# Substitutions in a minibinder against an actinomycete AMP-binding enzyme

The target was an AMP-binding enzyme from Actinomycetes, possibly a single domain of it.

Target sequence: MDDRGYLHVVDRIKDVIVTGAENVFSSEVDGVLAAHPAVAGCAVIGLPDGQWGERVHAVVVLAQGAGVTADELRGFCRDRLAGYKVPRTVEFADALPVSAAGKVLKRQLRDERR

Starting binder: SRFRRAVRAIRRILRNPRRFSEAELERAFLVLRDLLDDAYEEGDEERAEEVLELMHRTRRAIRRAANQ

Predicted complex (target, then binder):
Amino acid sequence: MDDRGYLHVVDRIKDVIVTGAENVFSSEVDGVLAAHPAVAGCAVIGLPDGQWGERVHAVVVLAQGAGVTADELRGFCRDRLAGYKVPRTVEFADALPVSAAGKVLKRQLRDERR
Amino acid sequence: SRFRRAVRAIRRILRNPRRFSEAELERAFLVLRDLLDDAYEEGDEERAEEVLELMHRTRRAIRRAANQ
């Protein structure tokens, strides 16, 4: 995989979630969720949270016919990520907003949920 | 600039955050989130780092206010 699908992690560091005393790179969490066979698309964002400042929140589009729960997706993340990076909340959506270039518009998702 | 004015105002708040309510500090945090997004969209890593530091300081101030 690394030799065939090298990823530039640096290109993904520009979307940081501030949760508790931690920085979470949303792209790292995106990559983990995207590996789940039930996930057709996802966007990980920080949402305002009274306890954490921002909480890690995942908006997930399920593959057609998939029946995964939020708890199952959180468990999948827990097996692959440090605990503070695991989405505290998961929302299922029909589609994600994308730019003309096909990039998920994470700022729009945040703004819609404020 | 708008960036510098906003940062200066927030640094003033953080000099004595106990003079401000939890709600006021939360609003400052949201301003900082917008500034962080702006900095990343502009590719301004120095501004992004400065804003991130202030977000952590503001978060600590909010936690202290919530525990009062």

All structures and binding effects described here were predicted by computation, and none was measured in a laboratory.

## 1. D37W

D37, on the binder's second helix, formed salt bridges with the target's R107 and R110. Basically, D37W pushed predicted binding sharply downward, and the starting design remained the running best. The variant could not be placed reliably on the target, probably because a bulky, neutral indole cannot replace a carboxylate between arginines.

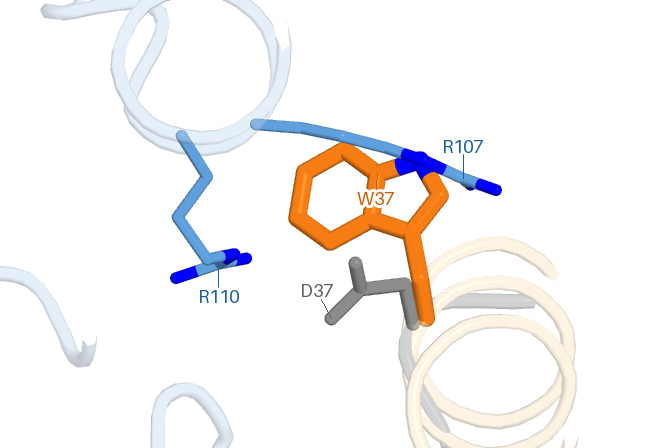
D37W laid onto the earlier pose by target R107 and R110, with the old side chain gray, the new one orange and target residues blue. These views use one predicted model apiece and draw its polar contacts as dashes; only those that persist from model to model count as bonds in the text.

## 2. Y40L

Y40, further along helix 2, lay against the target's K14 and V16. The computed result for Y40L was a large gain, making it the running best. Leucine rested on target I13, although binder H56 lost touch with target V18 and binder R59 lost a hydrogen bond. A smaller side chain may fit this stretch more comfortably than an aromatic ring.

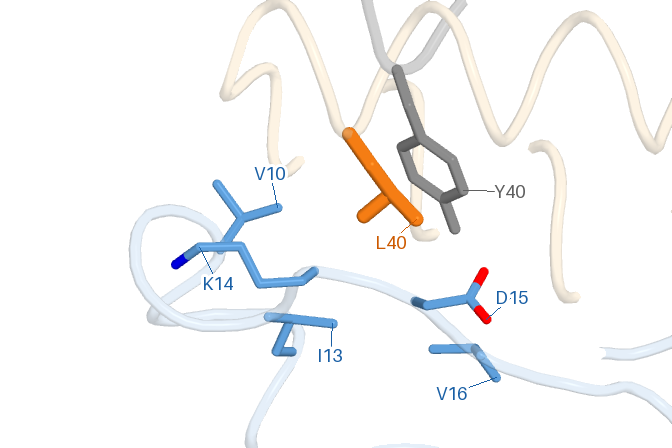
Y40L beside target I13, K14, D15 and V16.

## 3. R59W

In the running best, R59 on helix 3 touched only the target's G53. R59W came out ahead in the prediction and was carried forward. Tryptophan spread across target G20, A21 and W52 and hydrogen-bonded to the backbone of Q51. These small residues probably leave room for a flat ring, which can cover nonpolar surface while donating a hydrogen bond.

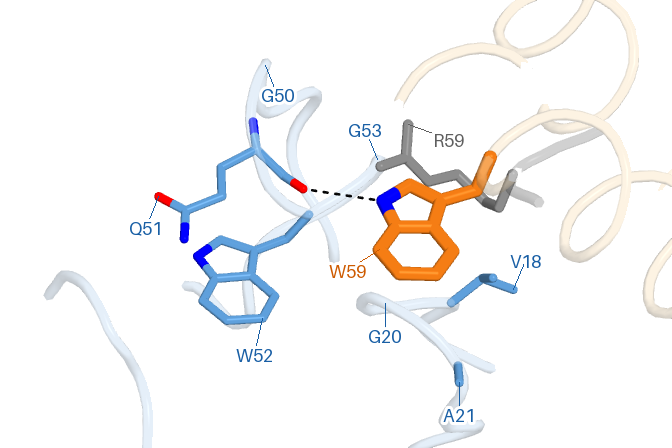
R59W among target G20, A21, Q51, W52 and G53.

## 4. E45D

E45, on helix 3, sat against the target's D11, an acid beside an acid. The modelled effect of E45D on binding was neutral, so glutamate stayed. Aspartate contacted target R12 and I13 and hydrogen-bonded to the I13 backbone. Trading one set of contacts for another apparently made little difference here.

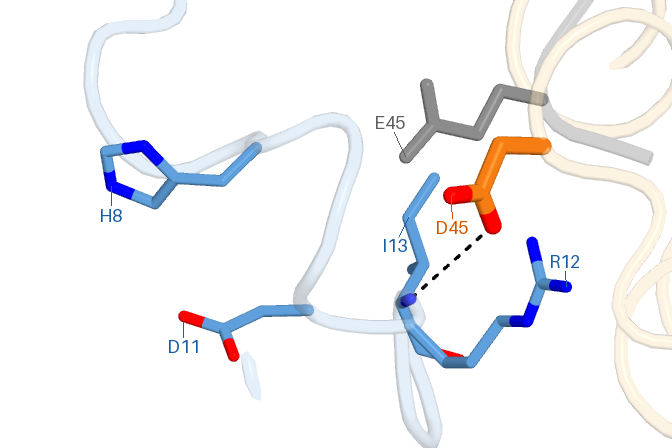
E45D near target D11, R12 and I13.

## 5. E41F

E41, on helix 2, made a salt bridge to the target's R107. With E41F, predicted binding weakened greatly, and the substitution was dropped. Phenylalanine found no lasting partner, and binder H56 slipped off target E22. Losing the charge that paired with R107 was the likely cost.

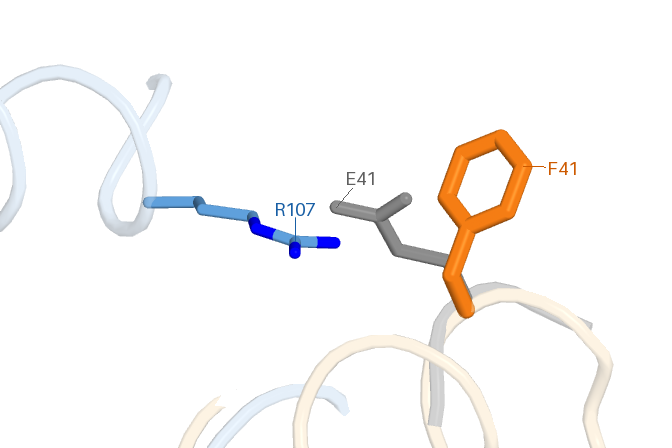
E41F next to target R107.

## 6. D37S

Binder D37 paired with target R107 and R110 while lying close to the like-charged D15. With D37S, the modelled association seemed to deteriorate badly, and aspartate was retained. Serine made no consistent contact, and the binder adopted a different pose. Since a small neutral residue fared poorly too, bulk alone was unlikely to explain the tryptophan result.

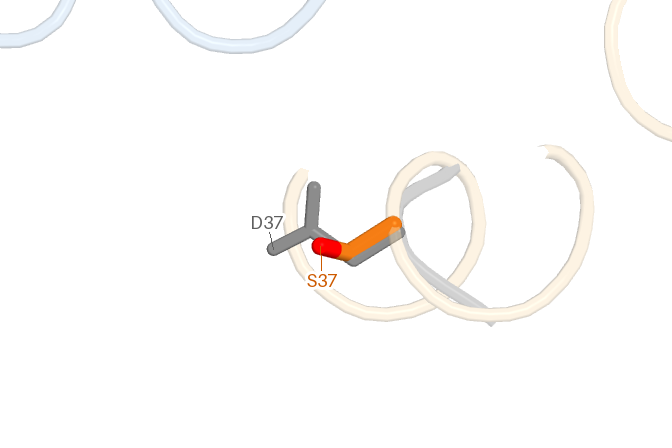
D37S with the old binder laid onto the new pose, where no target residue is close enough to be drawn.

## 7. D37E

D37E kept the charge facing target R107 and R110 but lengthened the side chain by a methylene. Even so, it drove predicted binding steeply downward and was discarded. Glutamate still formed salt bridges to those arginines, and binder W59 gained a hydrogen bond to the backbone of target W52. The contacts did not explain the loss, though the site may require aspartate's shorter reach.

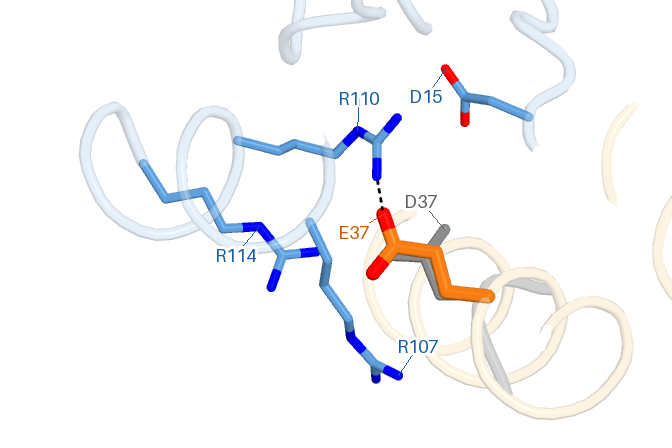
D37E with target D15, R107, R110 and R114.

## 8. F29W

F29, on helix 2, rested on the target's V18, G53 and E54. For F29W, the prediction was a loss relative to the running best, which stood. Tryptophan touched the same residues, while binder H56 lost contact with target E22. The larger ring may have nudged the neighboring helix without finding any new partner.

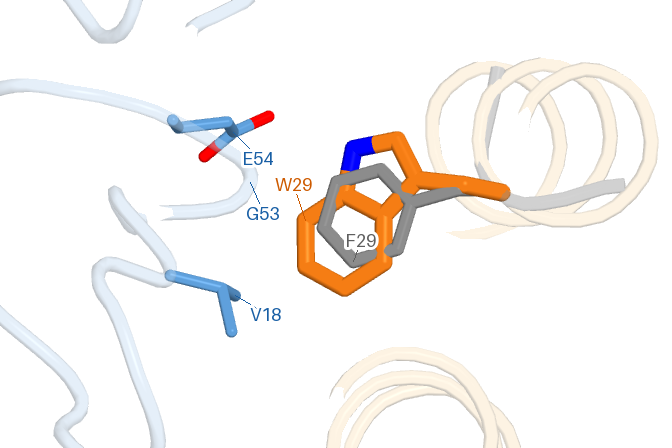
F29W against target V18, G53 and E54.

## 9. F29Y

F29Y added a hydroxyl to the ring lying on target V18, G53 and E54. It was predicted to finish behind the running best and was not kept. Tyrosine hydrogen-bonded to target E54 but left V18 and G53. Binder W59 shifted toward target G53, giving up A21 and its bond to Q51. Again, enlarging this side chain seemed to disturb contacts elsewhere.

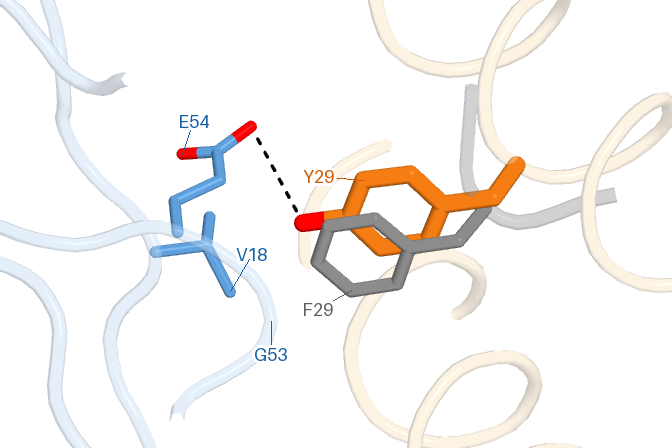
F29Y beside target V18, G53 and E54.

## 10. H56M

H56, on helix 3, nestled against the target's V18, A21 and E22 and hydrogen-bonded to N23. The computed effect of H56M on binding was strongly negative, so histidine stayed. No convincing bound arrangement emerged. This partly polar pocket probably needs the imidazole's compact shape and hydrogen bonding, which a flexible thioether would not reproduce.

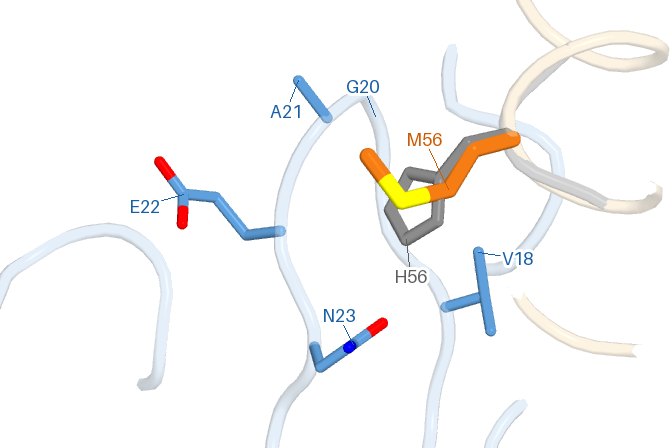
H56M laid onto the earlier pose among target V18, G20, A21, E22 and N23.

## 11. E41M

E41M replaced the acid paired with target R107 by a neutral chain of similar length. Predicted binding weakened, and the running best was unchanged. Methionine held no stable contact, binder H56 again left target E22, and binder E49 picked up target L7. As with phenylalanine, the missing salt bridge was the simplest explanation.

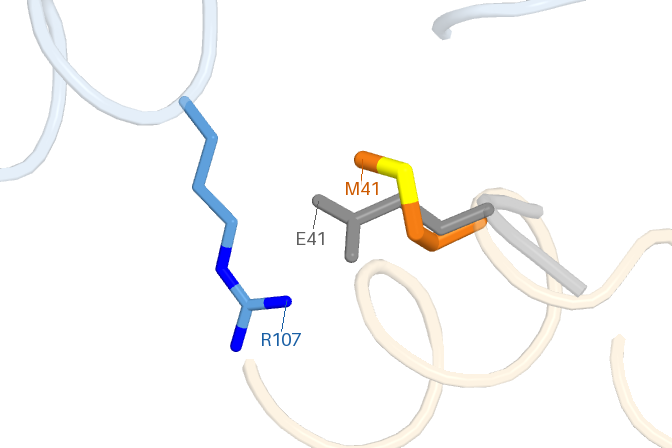
E41M near target R107.

## 12. E22Q+I62S

Neither the binder's E22, on helix 2, nor its I62, on helix 3, had a persistent contact with the target. With E22Q+I62S, the computed association seemed to improve, and this variant became the running best. Binder Q22 just grazed target G50, while S62 remained clear. Such sparse contact did not account for the gain, and neither substitution could be credited alone.

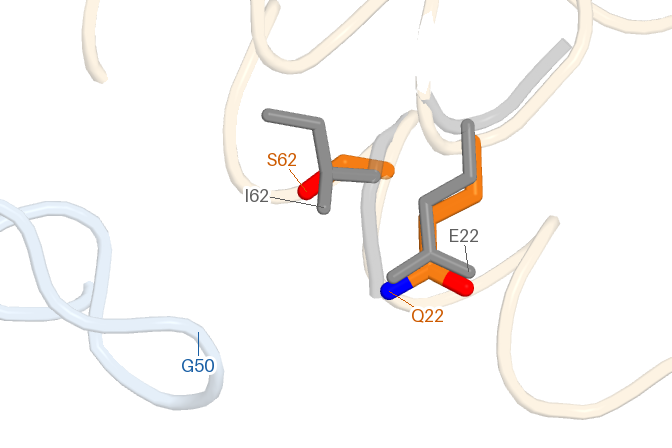
E22Q+I62S, with target G50 drawn.

## 13. R33Q+E41S+M55R

Binder R33, on helix 2, formed a salt bridge with target E54 and a hydrogen bond to the V16 backbone. Binder E41 paired with target R107, and M55, on helix 3, covered target V18. Together, the substitutions sent predicted binding far downward and were rejected. The binder no longer settled into a dependable position. Removing charge pairs and placing a charge against valine could each have contributed.

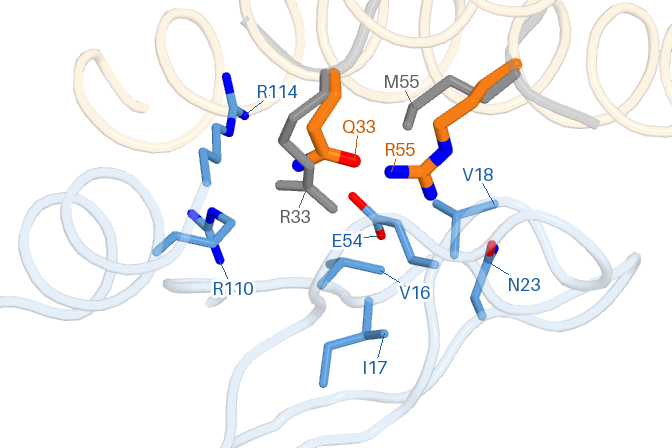
R33Q and M55R laid onto the earlier pose near target V16, V18, E54 and R110.

## 14. E41Q+E45M+R63D

Binder E41 bridged to target R107, E45 lay on target V10 near D11, and R63, on helix 3, touched target Q51. The modelled result was a heavy loss relative to the running best, and nothing was kept. The variant's placement was uncertain. Neutralizing E41 had been costly before, but the other substitutions may have shared the blame.

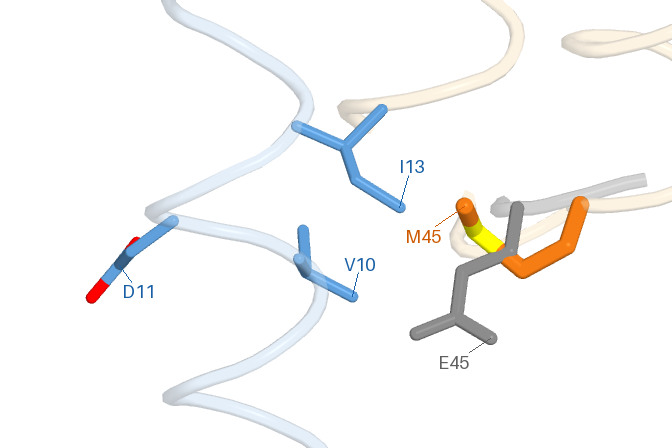
E45M near target V10, D11 and I13.

## 15. F29G+L30M+R33Q

All these positions lay on helix 2. F29 covered target V18, G53 and E54, L30 leaned on target P48, and R33 held target V16 and E54. The variant was predicted to fall far behind the running best and was set aside. It yielded no trustworthy complex. Glycine can destabilize a helix and glutamine cannot form R33's salt bridge, but these effects were not separated.

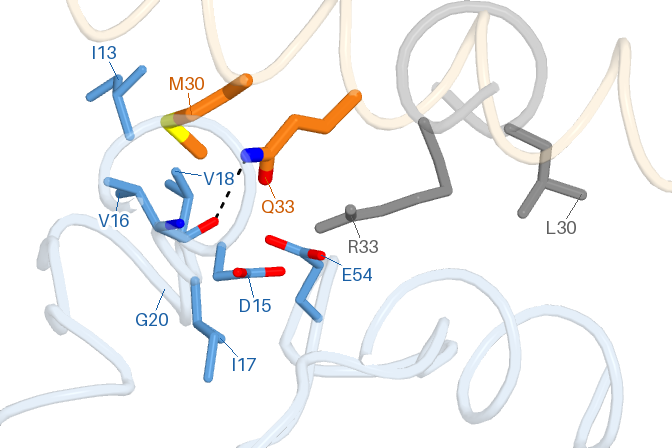
R33Q and L30M, with target D15, V16, V18 and E54 among the residues drawn.

## 16. D34W+D37Y+E45N

On helix 2, D34 paired with target R114 and D37 with R107 and R110, while binder E45 touched target V10. The combined effect on predicted binding was severely negative, and the running best stood. W34 only brushed target D111, Y37 hydrogen-bonded to target R110, and N45 bonded to the target backbone at D11 and I13. These neutral contacts probably could not replace the lost salt bridges.

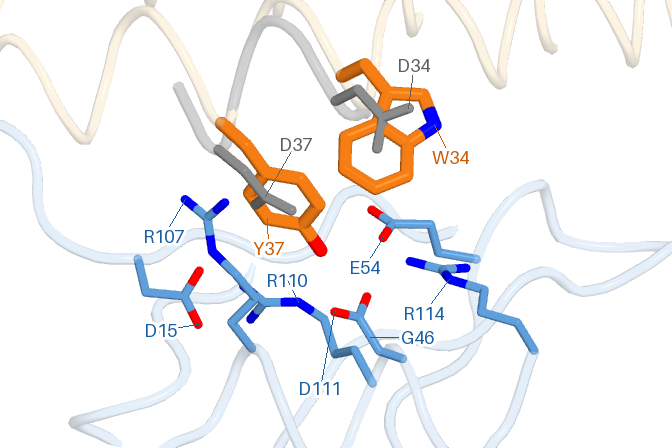
D37Y and D34W facing target R107, R110, D111 and R114.

## 17. P17A+F29N+L52I

Binder P17, on helix 1, had no regular target contact. F29 lay on target V18, G53 and E54, and L52, on helix 3, only skimmed target V16, V18 and N23. With P17A+F29N+L52I, predicted binding improved, giving a new running best.

A17 stayed away from the target and N29 scarcely reached G53 and E54, but I52 packed against the target's V16 and V18. Binder L36 also met target V16, M55 reached target E54, and Q22 hydrogen-bonded to the backbone of target G50. Less bulk at 29 and a branched residue at 52 may have let the helices sit closer, though no substitution was isolated.

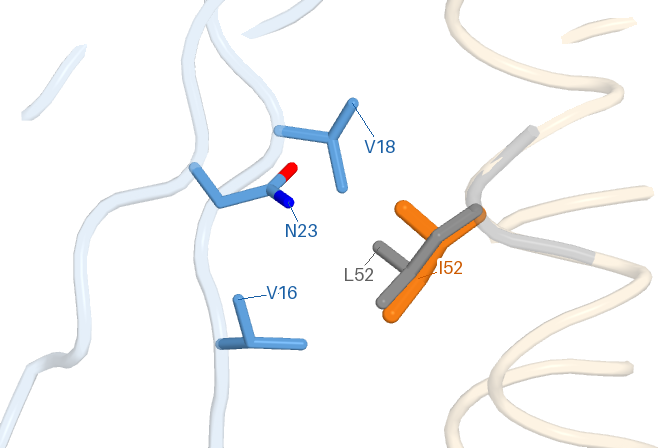
L52I beside target V16, V18 and N23.

## 18. L40Q+E49D

Binder L40 now only lightly touched the target from I13 to V16, and E49, on helix 3, had no steady partner. With L40Q+E49D, the modelled association seemed to hold, so the running best was retained. Q40 lay on target I13 and hydrogen-bonded to the K14 backbone, while D49 stayed clear. Binder R33 lost a salt bridge to target D15, and L36 left target V16. Gains and losses may have cancelled, and position 40 did not appear to need a hydrophobic residue.

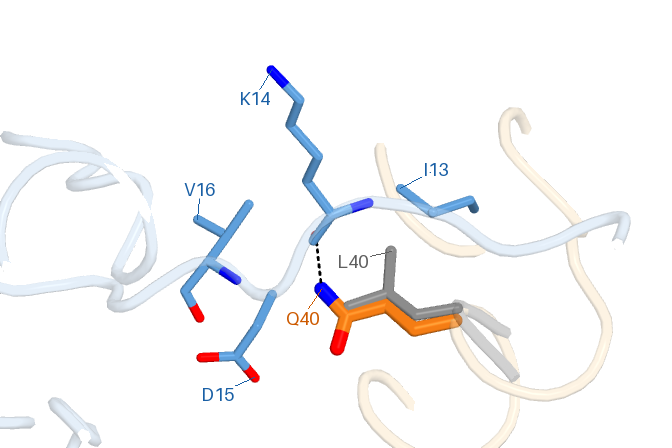
L40Q along target I13, K14, D15 and V16.

## What the target wanted

The best design overall was variant 17, which carried P17A, E22Q, F29N, Y40L, L52I, R59W and I62S. It was predicted to bind far better than the starting design, through a confidently modelled interface.

Final binder: SRFRRAVRAIRRILRNARRFSQAELERANLVLRDLLDDALEEGDEERAEEVIELMHRTWRASRRAANQ

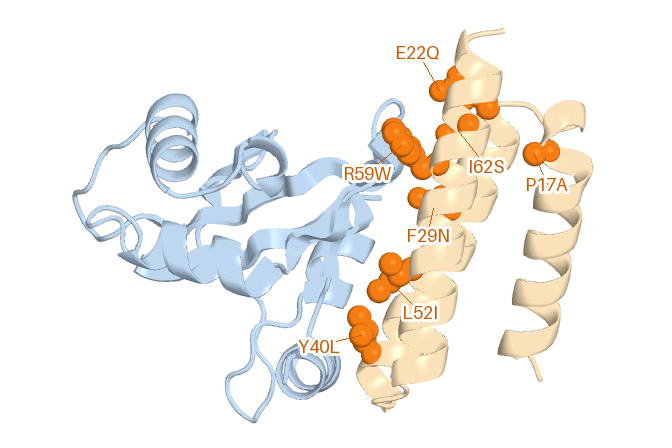
The final complex, with the target pale blue, the binder pale orange and side chains that differ from the start as orange spheres.

The predictions favored an acidic face on helix 2, with binder D34, D37, D38 and E41 opposite the target's R107, R110 and R114. Position 37 called for aspartate specifically, and position 41 for keeping its charge. Binder R33 linked target D15, E54 and the V16 backbone, although it was only ever replaced in combination.

Beside this charged patch, the favored design covered target V16 and V18 with nonpolar L36, I52 and M55. Histidine at 56 suited the pocket around target G20 to N23, and tryptophan at 59 suited the surface of target G20, A21 and W52. Position 40 preferred something smaller than tyrosine, while position 29 could do without a ring, at least alongside other substitutions.

The predictions argued against neutralizing the acids at 37 and 41, lengthening D37, replacing H56 with methionine, or putting anything larger than phenylalanine at 29.